# Reshaping an antibody against a winged helix-turn-helix protein

The target is a winged helix-turn-helix domain-containing protein: MEKATEIKLTKSEQRVFDYMVQFGSITSLEAITDLGNTRLSATIFTLKKKGVVIGGETITVTNRFKEKRYVKRYYIG

The starting antibody Fv, numbered sequentially along each chain: VH: QVQLQESGPGLVKPSQTLSLTCSFSGFPFSTSPLAVGWIRQPSGKGLEWLAYIFSDGDTYYNPSLKSRLTISKDTSKNQVSLKITSVTAADTAVYFCARSRKGALEYWGQGTLVTVSS VL: DIQMTQSTSSLSASVGDRVTITCRASQRIQKYLAWYQQKPGKAVKLLIYYADKLRSGVPSRFSGSGSGTDYTLTISSLQQEDFATYFCQQGLVIPYTFGQGTKLEIK

Folding the sequences together gives this model.
Amino acid sequence: MEKATEIKLTKSEQRVFDYMVQFGSITSLEAITDLGNTRLSATIFTLKKKGVVIGGETITVTNRFKEKRYVKRYYIG
Amino acid sequence: QVQLQESGPGLVKPSQTLSLTCSFSGFPFSTSPLAVGWIRQPSGKGLEWLAYIFSDGDTYYNPSLKSRLTISKDTSKNQVSLKITSVTAADTAVYFCARSRKGALEYWGQGTLVTVSS
Amino acid sequence: DIQMTQSTSSLSASVGDRVTITCRASQRIQKYLAWYQQKPGKAVKLLIYYADKLRSGVPSRFSGSGSGTDYTLTISSLQQEDFATYFCQQGLVIPYTFGQGTKLEIK
Repeated sequence: MEKATEIKLTKSEQRVFDYMVQFGSITSLEAITDLGNTRLSATIFTLKKKGVVIGGETITVTNRFKEKRYVKRYYIG
Repeated sequence: QVQLQESGPGLVKPSQTLSLTCSFSGFPFSTSPLAVGWIRQPSGKGLEWLAYIFSDGDTYYNPSLKSRLTISKDTSKNQVSLKITSVTAADTAVYFCARSRKGALEYWGQGTLVTVSS
Repeated sequence: DIQMTQSTSSLSASVGDRVTITCRASQRIQKYLAWYQQKPGKAVKLLIYYADKLRSGVPSRFSGSGSGTDYTLTISSLQQEDFATYFCQQGLVIPYTFGQGTKLEIK
């Protein structure tokens, strides 16, 4: 029987994962401002490849010009 | 109050497709950061996770069964369905639907028994 | 797959006893560990999530602890309604996997 490989998260993956656990979800703006991560979608992709179950939803936010914008919010399922 | 109820065929012949439906209430699946999915338990044995679906349509499957499983949703009916193709006696189990949050199964249905018998 | 092992399949105890049930994962699961209670004919009930967080509505006599690969469910003073089968489950990565269960029986 082949030896199973232990699952290891990179530093960036662990921080995004922990953020979603602690705060319920994460958006790209939060990833930049709170984690310094400018590549949230890439980090989510690699987390999913490692078997982490992550859902997404589109939310509406209002920018400082009172315009509606649509952003992706990610959460652990 | 959150409730989930499984319905299924009771008896299925080998090689047929098993179809299960989970009807749920008490939460807005379409706007919630939640997954609904399926777990099974053969008689006297352990629990086996099968699949999840999220409100946006993303799906996750147990890799050992992925080729035979299809999970789908009907958001307007608050329903999630599971199909298992090419069933054998090994698929005989109590099937549960459940709502997942943060890797834990918060709410479970009472389960429905499916027997695969020739 | 991450294997979850509950080394004790059944355990006898009396009302009022302190009961400890253990669970070991085949690799570190970062406290993504849940405990469930299962009784015949009833829906499975989540007790503990994230290793040590008590689910709302679950009596405070239930507690969880552990980290890394070793996790414990404790019932501080066993009550009549606590006789059931208890499962651990890892929620870090798919496939989510369960321990085989520990049946708690009245002595």

Nothing here is measured in a lab: every structure and outcome is a computational prediction.

## The edges of the interface

Is light Y50F, at a tyrosine that grazes target V21, a help, a hindrance or neither? Neither, by the prediction. The phenylalanine rests against V21, while heavy K102 loses its hydrogen bond to that residue's backbone. The starting design remains the running best.

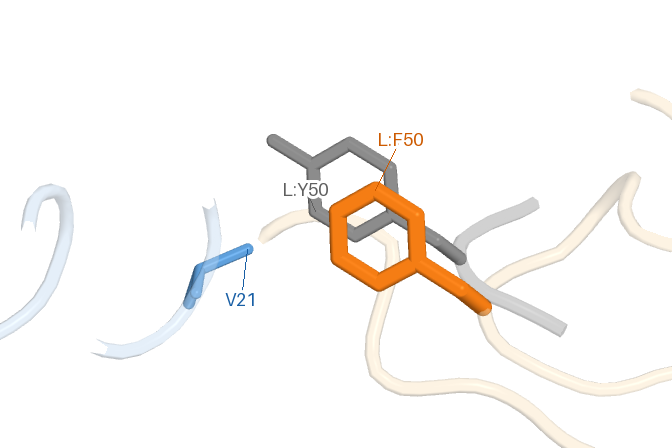
Light Y50F beside target V21, with the old side chain gray, the new one orange and the target blue. Only one of the repeated predictions is pictured each time, with dashes for its possible hydrogen bonds; the discussion ignores those that don't recur across predictions.

Heavy S32 skims target Y75, and light V93 sits against target I7 and G51. With heavy S32G and light V93K, is binding tightened or loosened? Loosened, the model suggests. Despite new contacts, including a hydrogen bond from the glycine backbone to target E57, the lysine loses I7. A charge may suit this nonpolar spot poorly, though either substitution could be responsible.

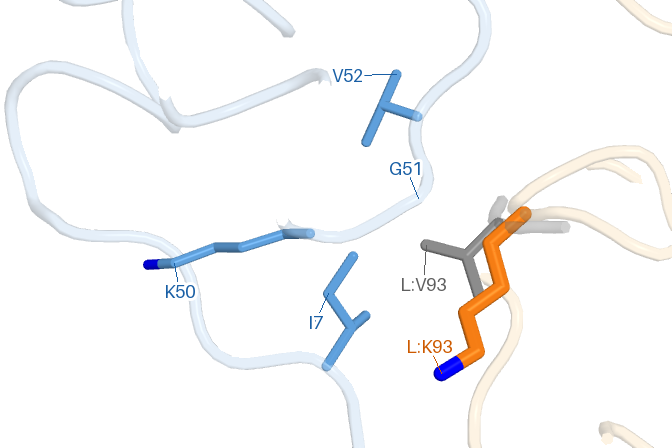
Light V93K with target I7, K50, G51 and V52.

Could heavy T31H, at a threonine just within reach of target E57, weaken the interaction? Unlikely; predicted binding stays similar. Histidine remains just as peripheral. The heavy S32 backbone gains a hydrogen bond to target Y75, while heavy K102 loses its bonds to target V21 and I76.

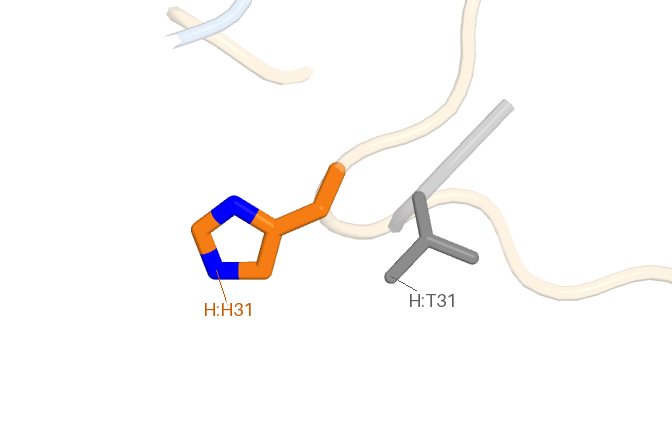
Heavy T31H, with no target residue close enough to draw.

Light Y50 brushes target V21, and light Y96 leans on target V53. Do light Y50W and Y96G improve, impair or maintain binding? They are predicted to maintain it. Tryptophan settles against V21, glycine loses V53, and heavy K102 sheds the same hydrogen bonds. The light Y96 ring may be dispensable, unless tryptophan compensates.

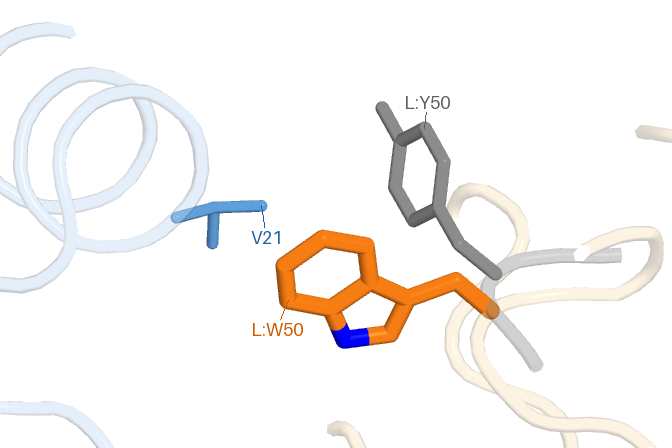
Light Y50W beside target V21.

## The CDR3 loops and their neighbors

Heavy K102 hydrogen-bonds to the target backbone at V21 and I76, and light Q30 bonds to target Q14. Good or bad for binding: heavy K102N with light Q30G? Neither, as computed. Asparagine pairs backbone to backbone with target I76 and G77, which needs no lysine side chain. The Q14 bond disappears at no evident net cost.

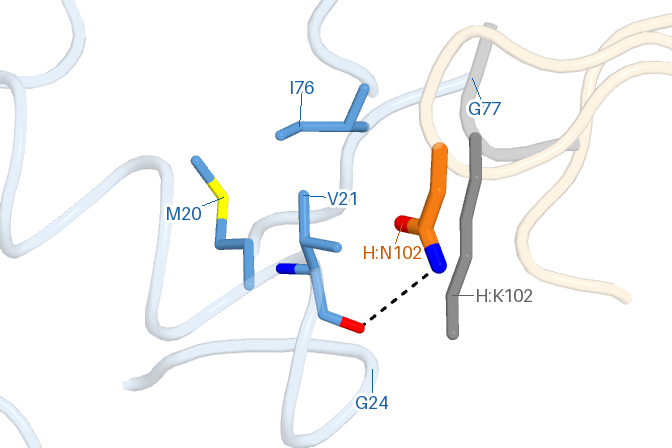
Heavy K102N with target M20, V21, G24, I76 and G77.

Heavy S55 lies at the fringe of target Y75, and light Y96 meets target V53. Do heavy S55I and light Y96F make the binder stickier? No, it is modelled as about equally sticky. Isoleucine stays marginal, and phenylalanine keeps V53, a contact needing no hydroxyl. Light V93 adds target V52, while heavy K102 loses its hydrogen bonds.

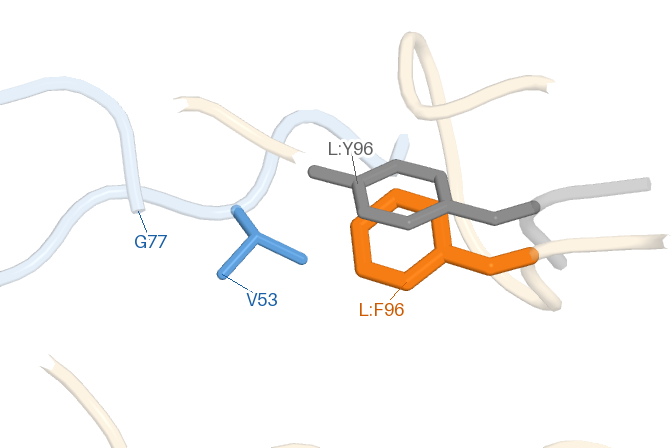
Light Y96F with target V53 and G77.

What is the verdict on light L92F, at a leucine lying against target F17: help, hindrance or neither? A large predicted help, and this mutant becomes the running best. Phenylalanine reaches target L9 as well as F17, so the broad ring probably covers this hydrophobic patch more fully. Light Q30 now meets F17 and light Y32 meets target I76, although heavy K102 loses its hydrogen bonds.

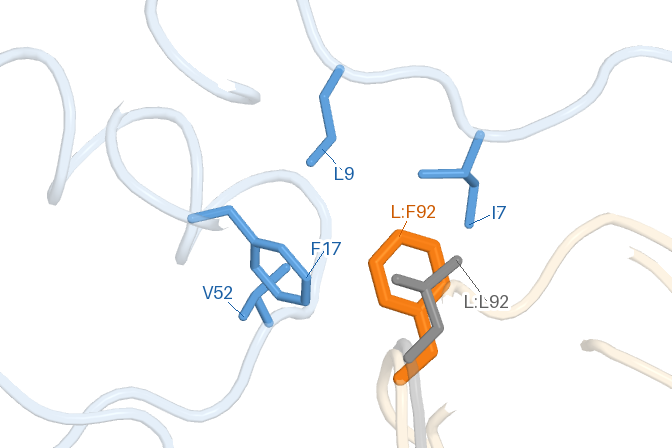
Light L92F with target I7, L9, F17 and V52.

Light Q27 touches target E6 and I7, bonding to the latter's backbone, while light F92 covers target L9 and F17. Do light Q27K and F92M tighten or loosen binding? They loosen it sharply in the prediction. Lysine shifts to target T5 without the hydrogen bond, and methionine touches I7 and F17 but misses L9. Either loss could matter.

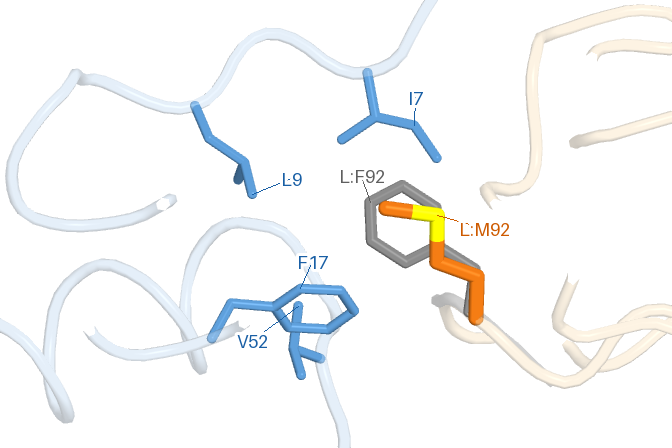
Light F92M with target I7, L9, F17 and V52.

Heavy G103 pairs its backbone with target G77, and light V93 nestles against target I7, G51 and V52. Could heavy G103E with light V93W weaken the interaction? Yes, it is expected to weaken greatly. The model cannot place this mutant reliably, so its contacts are unknown. Crowding is plausible, since both positions gain considerable bulk.

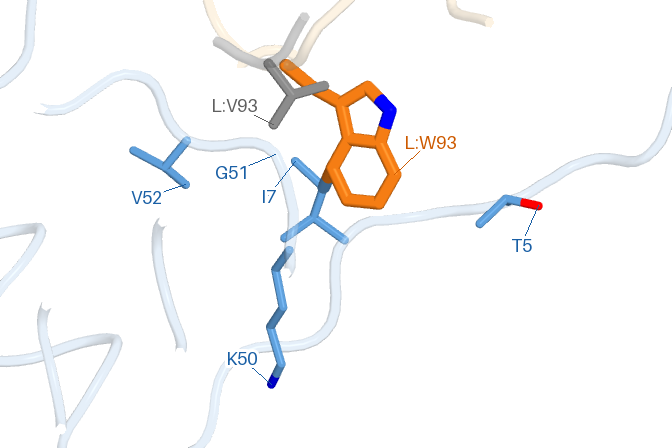
Light V93W with target T5, I7, K50, G51 and V52.

In the running best, heavy K102 only skims target I76 and G77, while light Y96 rests on target V53. Would heavy K102N with light Y96V improve, impair or maintain binding? The prediction is that they maintain it. Valine loses V53, but asparagine makes backbone bonds to I76 and G77, and heavy Y52 picks up V53, perhaps compensating.

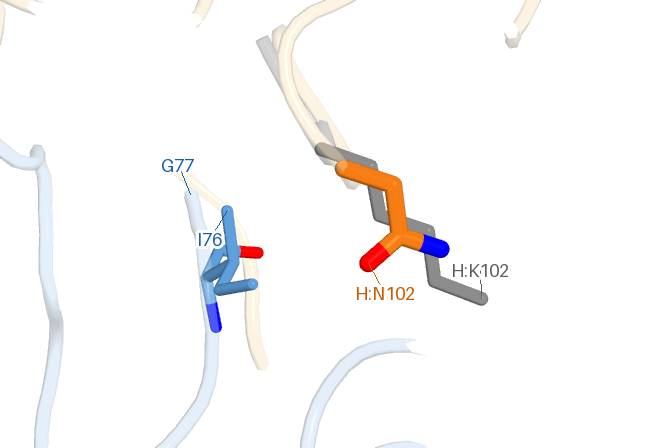
Heavy K102N with target I76 and G77.

## Around target G51 to I54

Good or bad for binding: light V93I, at the valine touching target I7, G51 and V52? Neither, the model says. Isoleucine keeps I7 and G51 but not V52. A slightly larger branched side chain apparently fits without adding anything useful.

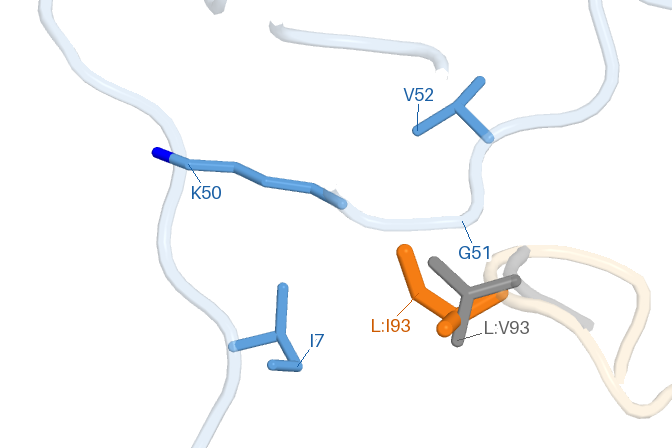
Light V93I with target I7, K50, G51 and V52.

Heavy Y60 and light Y96 both touch target V53, and the former also bonds to the backbone of target I54. Do heavy Y60W and light Y96N make the binder stickier? No, predicted stickiness is about equal. Tryptophan spreads over target K48, V52, V53 and I54 without that bond, and asparagine makes no lasting contact. Heavy Y52 gains V53 while heavy F54 loses target V53 and Y75, so the changes may cancel.

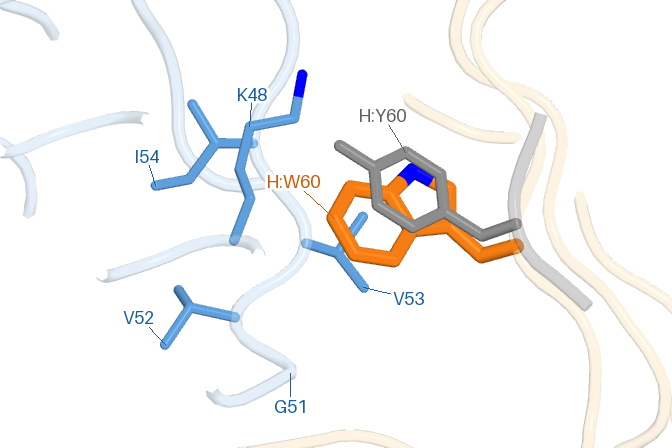
Heavy Y60W with target K48, G51, V52, V53 and I54.

Light V93 contacts target I7, G51 and V52, and light Y96 contacts target V53. Are light V93Y and Y96M a help, a hindrance or neither? A large predicted hindrance. The new tyrosine keeps valine's partners and even bonds to the I7 backbone, while methionine hardly reaches V53. These contacts do not explain the drop. Since other mutants tolerate losing the light Y96 ring, bulk at light 93 is the likelier cause.

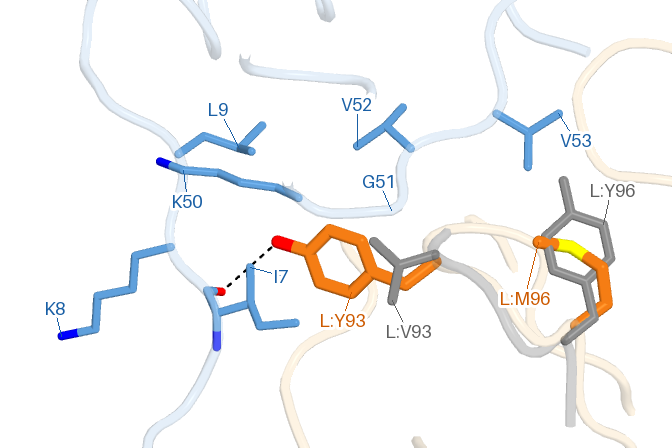
Light V93Y and Y96M with target residues including I7, G51, V52 and V53.

Heavy L34 grazes target Y75, while light I94 both presses on target G51 and pairs with its backbone. With heavy L34V and light I94A, is binding tightened or loosened? Tightened, by the look of the prediction, and both join light L92F in the running best. Valine stays peripheral, and alanine keeps only the backbone bond. Heavy D56 gains a salt bridge to target K72 and heavy K102 regains target V21, while light Q30, Y32 and Y50 lose some packing. Smaller side chains may let the loops resettle, but neither substitution can take sole credit.

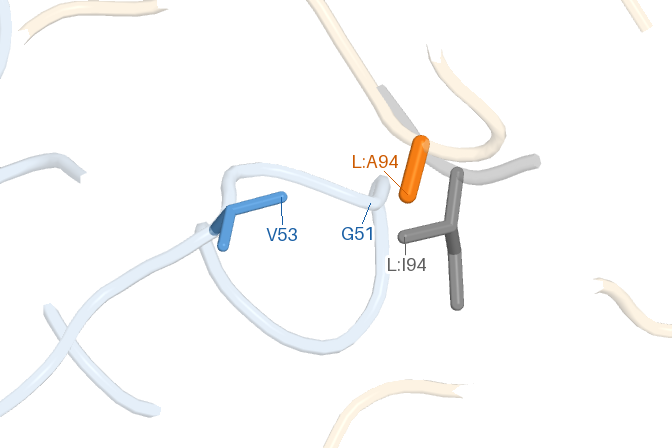
Light I94A with target G51 and V53.

Light Y96 now bonds to the backbone of target G77 besides touching target V53. Could light Y96K weaken the interaction? Yes, it is predicted to. Lysine keeps V53 but loses the hydrogen bond. Given that several uncharged replacements are tolerated in earlier mutants, a charge beside this hydrophobic residue may be the trouble, or the bond may matter in this background.

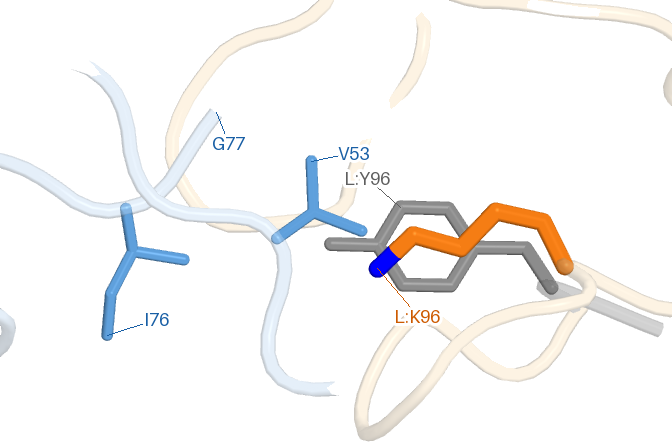
Light Y96K with target V53, I76 and G77.

Heavy Y52 now scarcely reaches target V53, and light Y32 lies across target F17 and V21. Do heavy Y52W and light Y32M improve, impair or maintain binding? They are predicted to improve it, making this mutant the running best. The larger tryptophan packs against V53, and flexible methionine preserves both of tyrosine's contacts. Heavy S100 gains a bond to the target G77 backbone, while light Q30 and Y50 recover their packing. Fuller hydrophobic coverage probably helps, though the credit belongs to the pair.

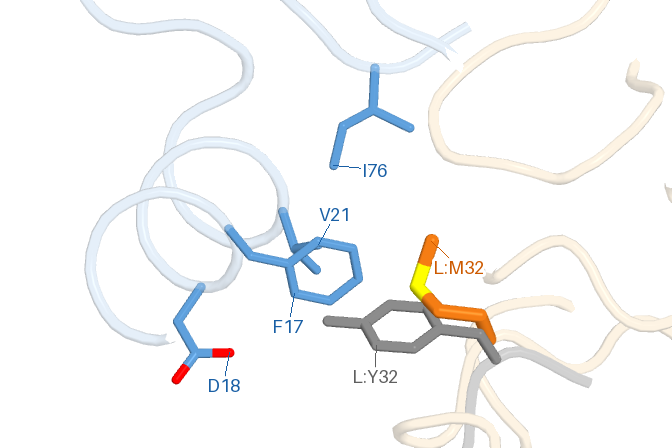
Light Y32M with target F17, D18, V21 and I76.

## The whole interface

The overall best carries heavy L34V and Y52W with light Y32M, L92F and I94A. It is predicted to bind far better than the start, with a confidently modelled interface.

Its sequence is: VH: QVQLQESGPGLVKPSQTLSLTCSFSGFPFSTSPVAVGWIRQPSGKGLEWLAWIFSDGDTYYNPSLKSRLTISKDTSKNQVSLKITSVTAADTAVYFCARSRKGALEYWGQGTLVTVSS VL: DIQMTQSTSSLSASVGDRVTITCRASQRIQKMLAWYQQKPGKAVKLLIYYADKLRSGVPSRFSGSGSGTDYTLTISSLQQEDFATYFCQQGFVAPYTFGQGTKLEIK

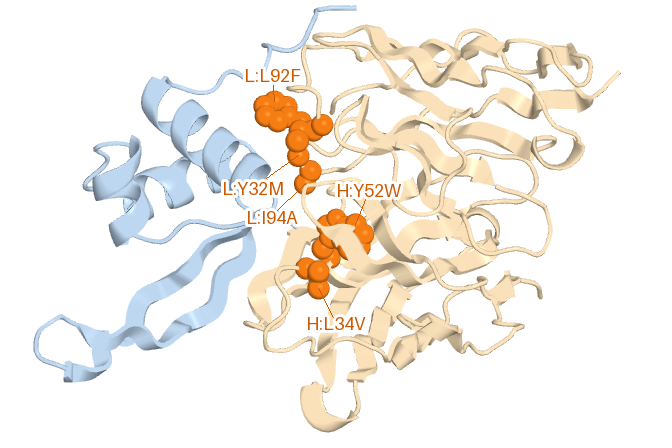
The final complex, with the target pale blue, the binder pale orange and side chains that differ from the start as orange spheres.

The predictions favor hydrophobic coverage of two target patches. At target I7, L9 and F17, the clearest preference is for phenylalanine at light 92, alongside a modest branched residue, valine or isoleucine, at light 93. Around target V53, the best design gathers aromatics: heavy W52, F54 and Y60, and light Y96. Heavy W52 is favored together with light M32, as is the small light A94 together with heavy V34.

Polar contacts frame these patches. Light Q27 and A94 bond to the target backbone at I7 and G51, heavy S100, K102 and G103 hold it around G77, and heavy D58 pairs with target K48.

The predictions disfavor lysine at light 96. On the less direct evidence of paired substitutions, they also argue against lysine or large rings at light 93, glutamate in place of heavy G103, and giving up light Q27 and F92 together.